# Side-chain replacements in a minibinder against an entry exclusion protein

The starting design was a helical minibinder of 93 residues that rested mainly through its third and fourth helices on the entry exclusion protein of Zooshikella ganghwensis.

Target sequence: MSTVVLSGCGNEIPDKNDVKPISWYVEHPEIRKEMIKKCRDNPGEKNPNCTNAIFADYEDYKGPDTEK

Starting design: NLSPSELRKQIKRAERLIKELEKQKRKVKKSGKDPELARKIDKAIRLLRRAYGMPGLEPALYYLEKAIESRGNPSWMAIYLDVAAVAIEKVLN

Backbone model:
Amino acid sequence: MSTVVLSGCGNEIPDKNDVKPISWYVEHPEIRKEMIKKCRDNPGEKNPNCTNAIFADYEDYKGPDTEK
Amino acid sequence: NLSPSELRKQIKRAERLIKELEKQKRKVKKSGKDPELARKIDKAIRLLRRAYGMPGLEPALYYLEKAIESRGNPSWMAIYLDVAAVAIEKVLN
Repeated sequence: MSTVVLSGCGNEIPDKNDVKPISWYVEHPEIRKEMIKKCRDNPGEKNPNCTNAIFADYEDYKGPDTEK
Repeated sequence: NLSPSELRKQIKRAERLIKELEKQKRKVKKSGKDPELARKIDKAIRLLRRAYGMPGLEPALYYLEKAIESRGNPSWMAIYLDVAAVAIEKVLN
């Protein structure tokens, strides 16, 4: 049961009912990348986190060496 | 700053995007269901035409390509168009 504490610590990928602001995604780049992948893989899902994560990704855009 | 060969590739990439965006604008306008999306597409075209060949345009081109890839989903297309417009405005300003 101790693993429940780790999974509940708030480092999980936000779902559509837990909308994080753009600034949060700027500060959490690994979670941001995972959220954007989830958004790409589920294009019918309406999740405001997708908008915020993509704007944060642009804020941190590092040039042509970024993955597609 | 871009080399001449990189600049040519960027211009070709931008021209391709403008052609596809104009096609999508016509489809969206013809449907009449989403005038806001049509407006976002038109803005992206106008901004890209102004920024042709300028340094720093790579993020805008990337997000415009994502918008085209998402043309079957108006909500996703709109997100990518918004991000691309911000990126181009930053280059122009």

All structures and binding outcomes here were predicted by computer rather than measured.

On binder helix 3, Glu58, Pro59, Tyr62 and Tyr63 gathered around target Tyr61, and Tyr63 hydrogen-bonded to target Asp57. Helix 4 covered a hydrophobic patch formed by target Ile54, Phe55 and Tyr58. Each variant was built from, and compared with, the best design so far, called the reference. Residues belong to the binder unless marked as the target's.

## Ser75Asn/Trp76Phe

Ser75Asn/Trp76Phe was predicted to improve binding greatly. On helix 4, tryptophan had touched target Cys39, Pro43 and Ile54; the smaller phenylalanine exchanged the proline contact for target Ile36 and Arg40. Asn75 had no lasting contact, which suggests that the ring mattered more, although neither replacement was tested alone. This variant became the reference.

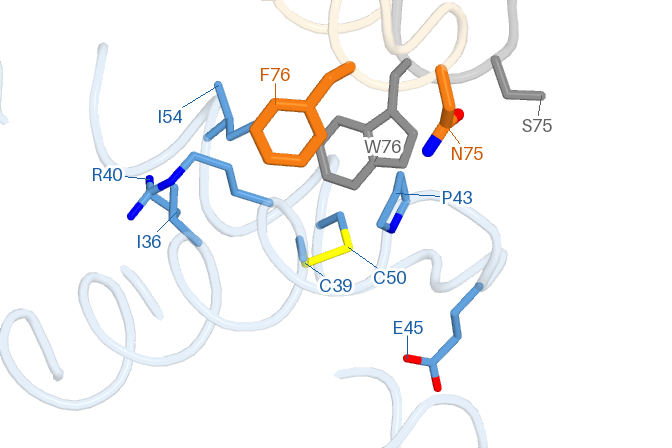
Ser75Asn/Trp76Phe, with old side chains in gray, new ones in orange, and target residues including Ile36, Cys39, Arg40 and Ile54 in blue. Throughout, dashed lines are the polar contacts of just the one model drawn; a bond that most other predictions lack is treated as absent in the text.

## Phe76Gln/Ile79Met

Put simply, Phe76Gln/Ile79Met made the modelled binding far weaker. Phe76 and Ile79 had both lain against target Ile54, and no reliable arrangement of the complex emerged without them. A polar amide and a flexible methionine may have suited this largely nonpolar surface poorly.

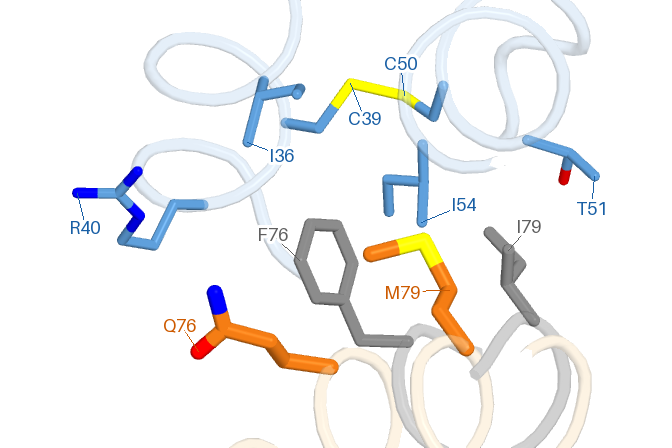
Phe76Gln/Ile79Met beside target Ile36, Cys50, Thr51 and Ile54.

## Val83Ile

When Val83Ile was introduced, the computed verdict for binding was impairment. Isoleucine kept valine's contacts with target Ile54, Phe55 and Tyr58, but Tyr63 lost its hydrogen bond to target Asp57. The added bulk on helix 4 may have shifted the neighbouring helix.

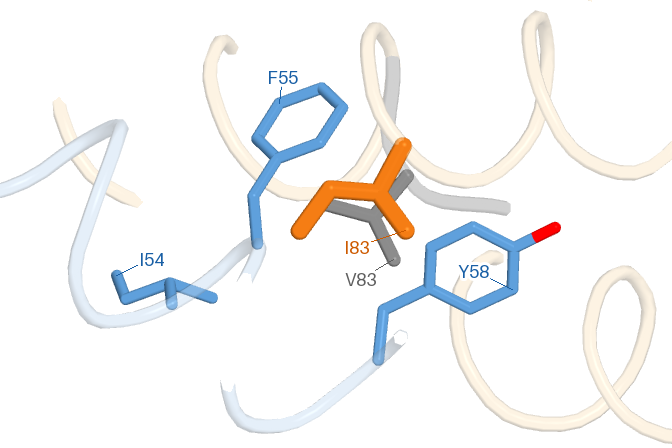
Val83Ile beside target Ile54, Phe55 and Tyr58.

## Ile79Met/Asp82Tyr

Ile79Met/Asp82Tyr was predicted to impair binding severely. Ile79 had met target Cys50, Thr51 and Ile54, and Asp82 had leaned on target Phe55. The variant could not be placed with confidence, and each replacement's share remained unknown.

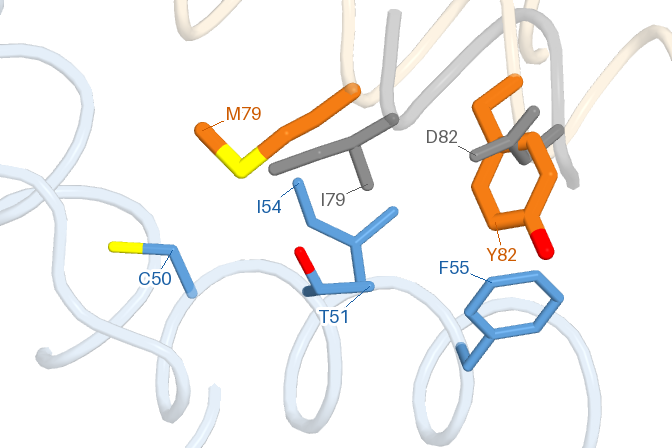
Ile79Met/Asp82Tyr beside target Cys50, Thr51, Ile54 and Phe55.

## Pro59Leu/Asp82Pro

In short, Pro59Leu/Asp82Pro made the binder stick far less tightly in the prediction. Pro59 had rested against target Tyr58 and Tyr61, and Asp82 against target Phe55, but no convincing complex remained. Proline lacks a backbone amide hydrogen, so at position 82 it may have disrupted helix 4.

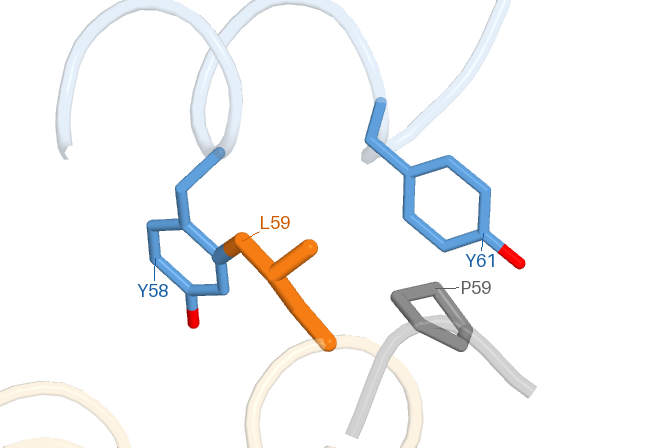
Pro59Leu beside target Tyr58 and Tyr61.

## Glu58Gln/Ile79Thr

With Glu58Gln/Ile79Thr, the predicted verdict was weaker binding. Glu58 had hydrogen-bonded to target Tyr61, which glutamine only grazed. Threonine, smaller and more polar than isoleucine, kept target Thr51 and Ile54 but lost target Cys50. Either loss could have contributed.

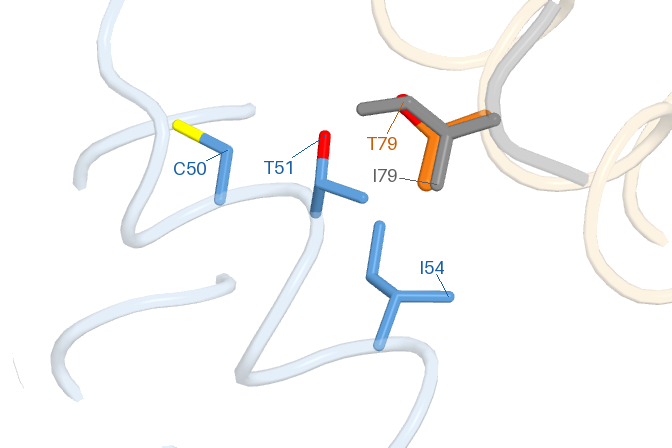
Ile79Thr beside target Cys50, Thr51 and Ile54.

## Phe76Val/Val83Asn

Phe76Val/Val83Asn sharply impaired the computed binding. Both original residues had touched target Ile54, and the variant found no dependable placement. Valine may have been too short to reach target Arg40, while asparagine brought a polar group to the hydrophobic patch.

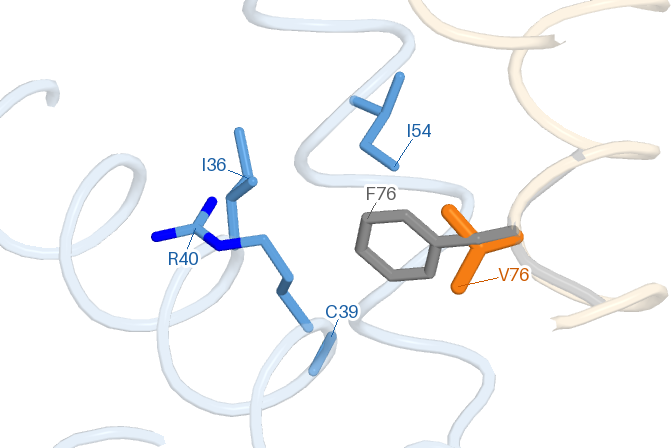
Phe76Val, laid onto the reference's pose, beside target Ile36, Cys39, Arg40 and Ile54.

## Tyr62Phe/Tyr63Thr

Put simply, Tyr62Phe/Tyr63Thr loosened the binder's predicted hold. Phe62 preserved the contact with target Tyr61, whereas Thr63 lost the hydrogen bonds to target Asp57 and the backbone of target Tyr58, presumably for lack of reach. Glu58 also lost its hydrogen bond to target Tyr61.

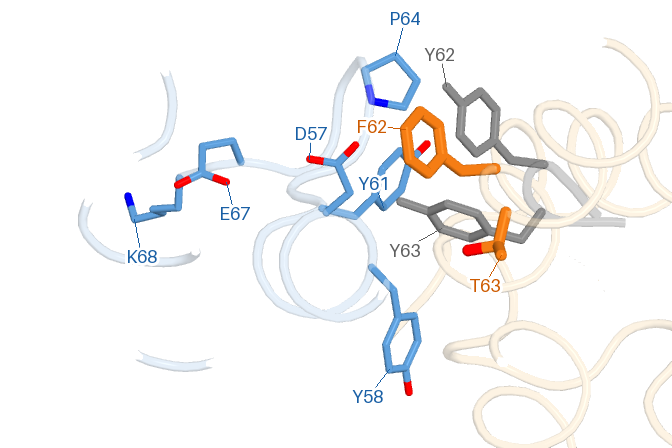
Tyr62Phe/Tyr63Thr beside target Asp57, Tyr58 and Tyr61.

## Tyr63Phe/Ile79Leu

When Tyr63Phe/Ile79Leu was introduced, the modelled result was poorer binding. Phe63 touched the hydrophobic patch but, lacking a hydroxyl, made none of tyrosine's hydrogen bonds. Leu79 kept only target Ile54, perhaps because its different branching fitted less well against target Cys50 and Thr51.

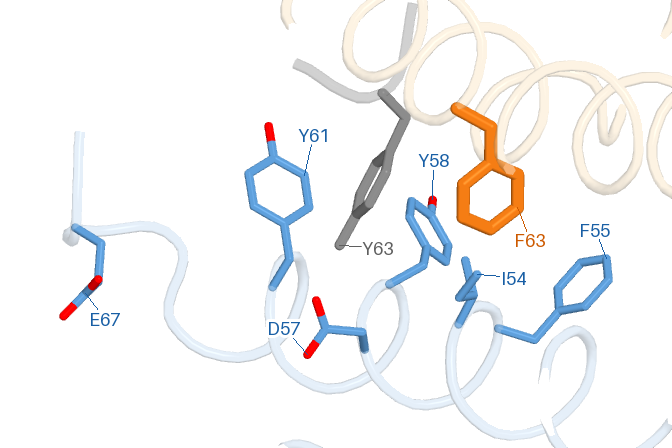
Tyr63Phe beside target Ile54, Phe55, Asp57 and Tyr58.

## Pro59Met/Tyr63Arg

Pro59Met/Tyr63Arg was predicted to weaken binding greatly. Methionine retained proline's partners, but arginine traded all of tyrosine's contacts for a hydrogen bond to the backbone of target Phe55. Tyr62, Ile79 and Val83 also lost contacts, suggesting a disturbance across both helices.

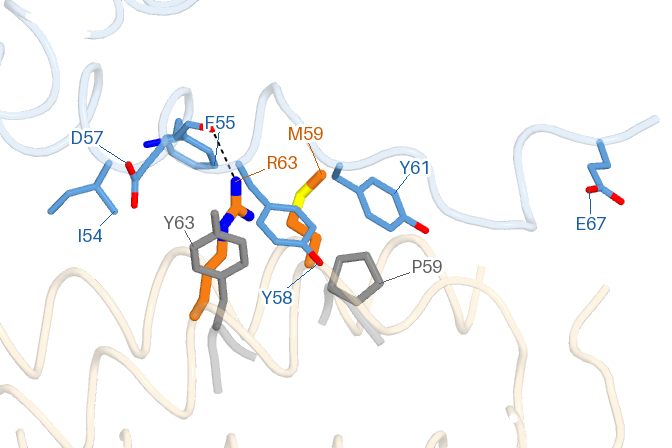
Pro59Met/Tyr63Arg beside target Phe55, Asp57, Tyr58 and Tyr61.

## Pro59Asp

In short, Pro59Asp made the modelled binder stick far less tightly. Proline had lain against target Tyr58 and Tyr61, and aspartate yielded no trustworthy complex. A charge beside these aromatic rings was probably costly to withdraw from water.

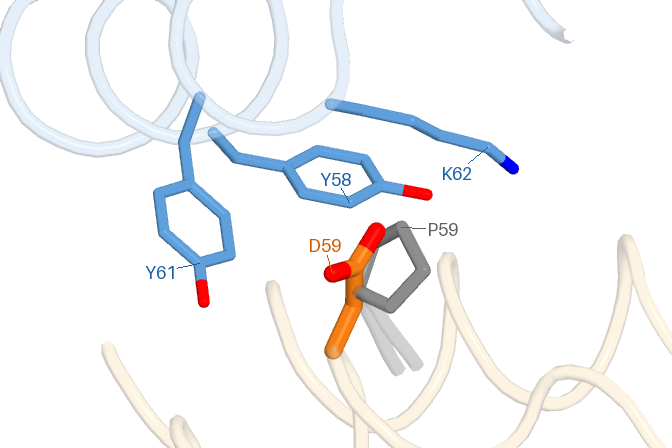
Pro59Asp beside target Tyr58, Tyr61 and Lys62.

## Tyr63His/Asp82Ile

With Tyr63His/Asp82Ile, the computed verdict was severe impairment. Histidine still touched target Tyr58 but lost tyrosine's hydrogen bonds and its contact with target Tyr61, a plausible cause. Ile82 stayed against target Phe55, and a new hydrogen bond from Tyr62 to target Glu67 did not compensate.

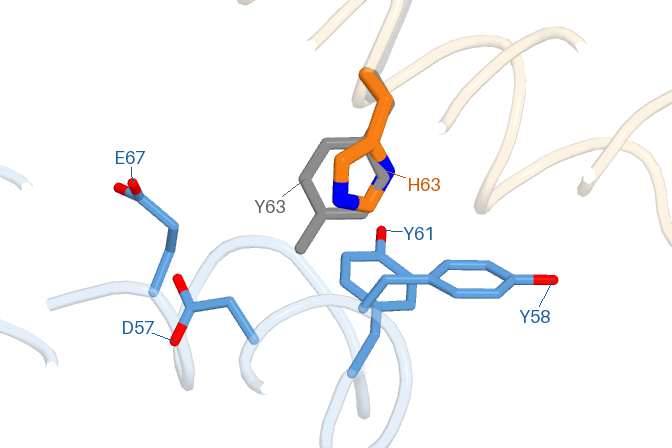
Tyr63His beside target Asp57, Tyr58, Tyr61 and Glu67.

## Val83Ile/Val86Phe

Val83Ile/Val86Phe greatly impaired predicted binding. Phe86 settled against target Phe55 and Tyr58, which Val86 had only brushed, and Ile83 kept its partners. Yet Tyr63 again lost its bond to target Asp57, and Asn73 left target Pro43. The larger side chains may have wedged the surfaces apart.

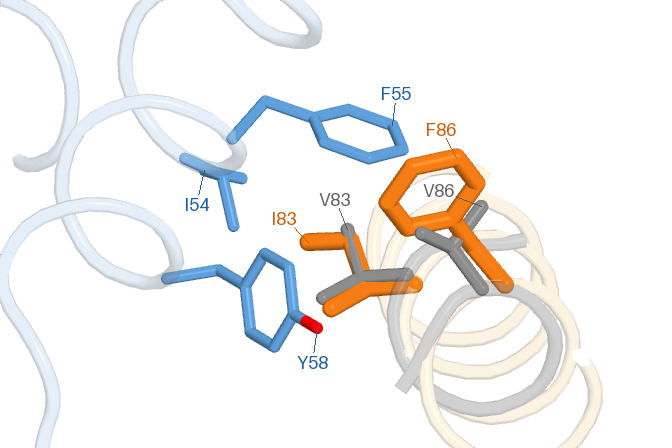
Val83Ile/Val86Phe beside target Ile54, Phe55 and Tyr58.

## Tyr63Leu/Val83Glu

Put simply, Tyr63Leu/Val83Glu made the computed binding much weaker. No credible bound arrangement emerged. Leucine could not supply tyrosine's hydrogen bonds, and a charged glutamate was presumably ill suited to valine's place against target Ile54, Phe55 and Tyr58.

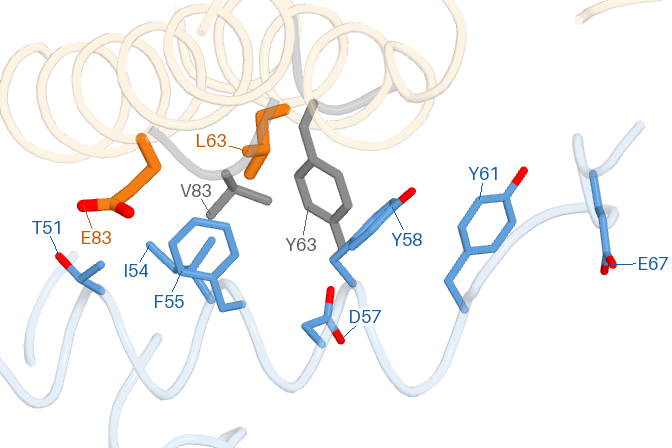
Tyr63Leu/Val83Glu beside target Ile54, Phe55, Asp57 and Tyr58.

## Gln24Glu/Gly53Ser

When Gln24Glu/Gly53Ser was introduced, the predicted verdict for binding was improvement. Neither position 24, in helix 1, nor position 53, in a loop, consistently touched the target before or after, so the contacts did not explain the gain. This variant became the reference.

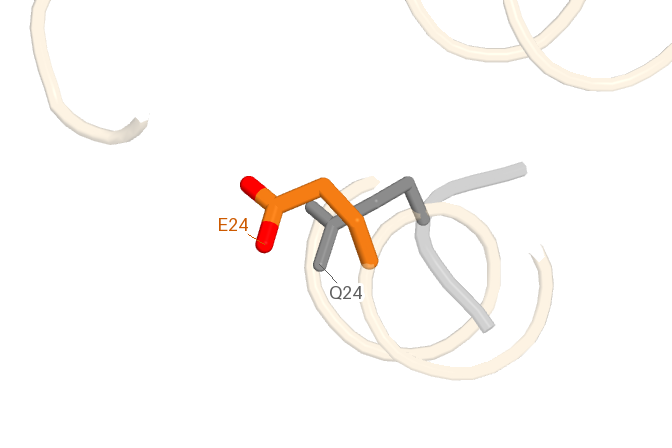
Gln24Glu, with no target residue close enough to be drawn.

## Phe76Leu

Phe76Leu was predicted to improve binding. Leucine kept target Arg40 but gave up target Ile36, Cys39 and Ile54, while Asn75 gained a contact with target Lys46. The smaller nonpolar side chain may have let this end of helix 4 settle more comfortably. This variant became the reference.

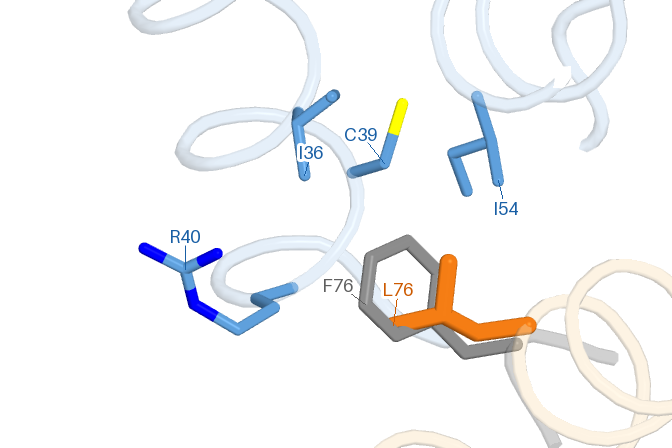
Phe76Leu beside target Ile36, Cys39, Arg40 and Ile54.

## Tyr62Trp/Val83Ala

In short, Tyr62Trp/Val83Ala made the predicted hold far looser. Tryptophan reached target Asp57 and Tyr58 as well as Tyr61, but alanine retained only target Phe55. Tyr63 lost its hydrogen bonds to target Asp57 and found the backbone of target Ile54 and Phe55, suggesting that the interface had slipped.

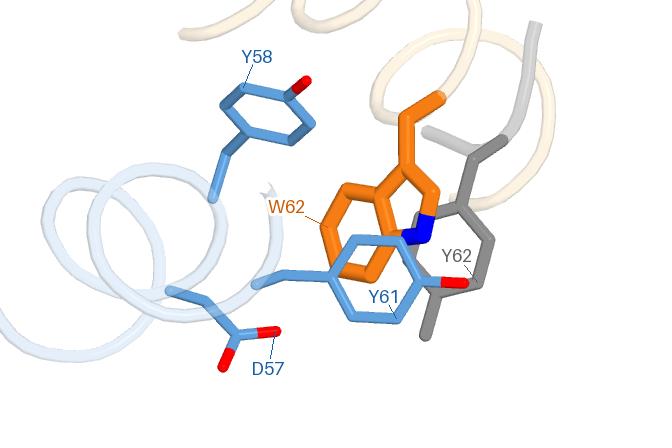
Tyr62Trp beside target Asp57, Tyr58 and Tyr61.

## Tyr63Arg/Tyr80Val

With Tyr63Arg/Tyr80Val, the computed verdict was much poorer binding. Tyr63 had bonded to target Asp57 and Tyr80 had covered target Ile54; without them, the binder's position was uncertain. Losing a ring from each helix may have removed too much packing.

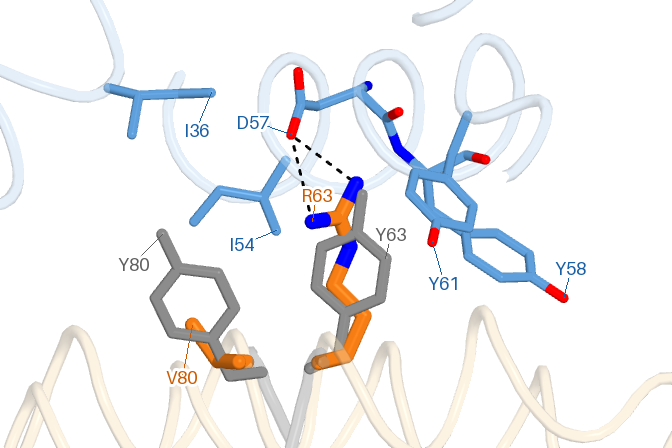
Tyr63Arg/Tyr80Val beside target Ile54, Asp57, Tyr58 and Tyr61.

## The final design and what the target wants

The best design carried Gln24Glu/Gly53Ser/Ser75Asn/Trp76Leu. It was predicted to bind far better than the start, through a confidently modelled interface.

Final design: NLSPSELRKQIKRAERLIKELEKEKRKVKKSGKDPELARKIDKAIRLLRRAYSMPGLEPALYYLEKAIESRGNPNLMAIYLDVAAVAIEKVLN

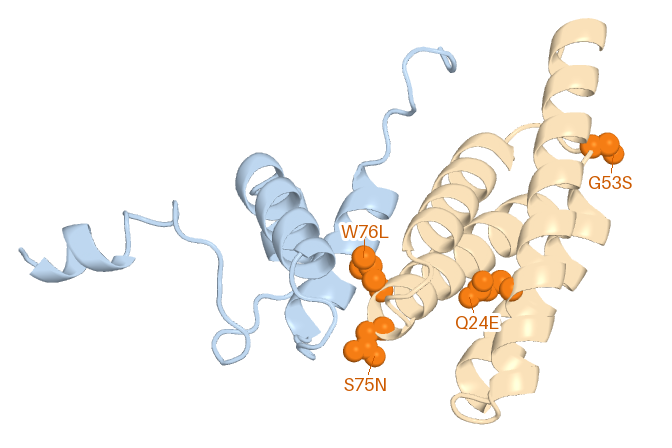
The final complex, with the target in pale blue, the binder in pale orange and side chains that differ from the start as orange spheres.

On helix 3, the predictions favored tyrosine at position 63, whose ring met target Tyr58 and Tyr61 while its hydroxyl could bond to target Asp57. Every variant replacing it fared worse, although each carried a second replacement. Glu58, Pro59 and Tyr62 completed the cluster around target Tyr61.

On helix 4, they favored moderately sized nonpolar side chains: leucine at 76 against target Arg40, isoleucine at 79 against target Cys50, Thr51 and Ile54, and valine at 83 on the hydrophobic patch, flanked by Tyr80, Asp82 and Ala87. Single replacements argued against aspartate at 59 and extra bulk at 83. Paired replacements argued, less directly, against polar side chains at 76, 79 or 83, a large ring at 86, and proline within helix 4.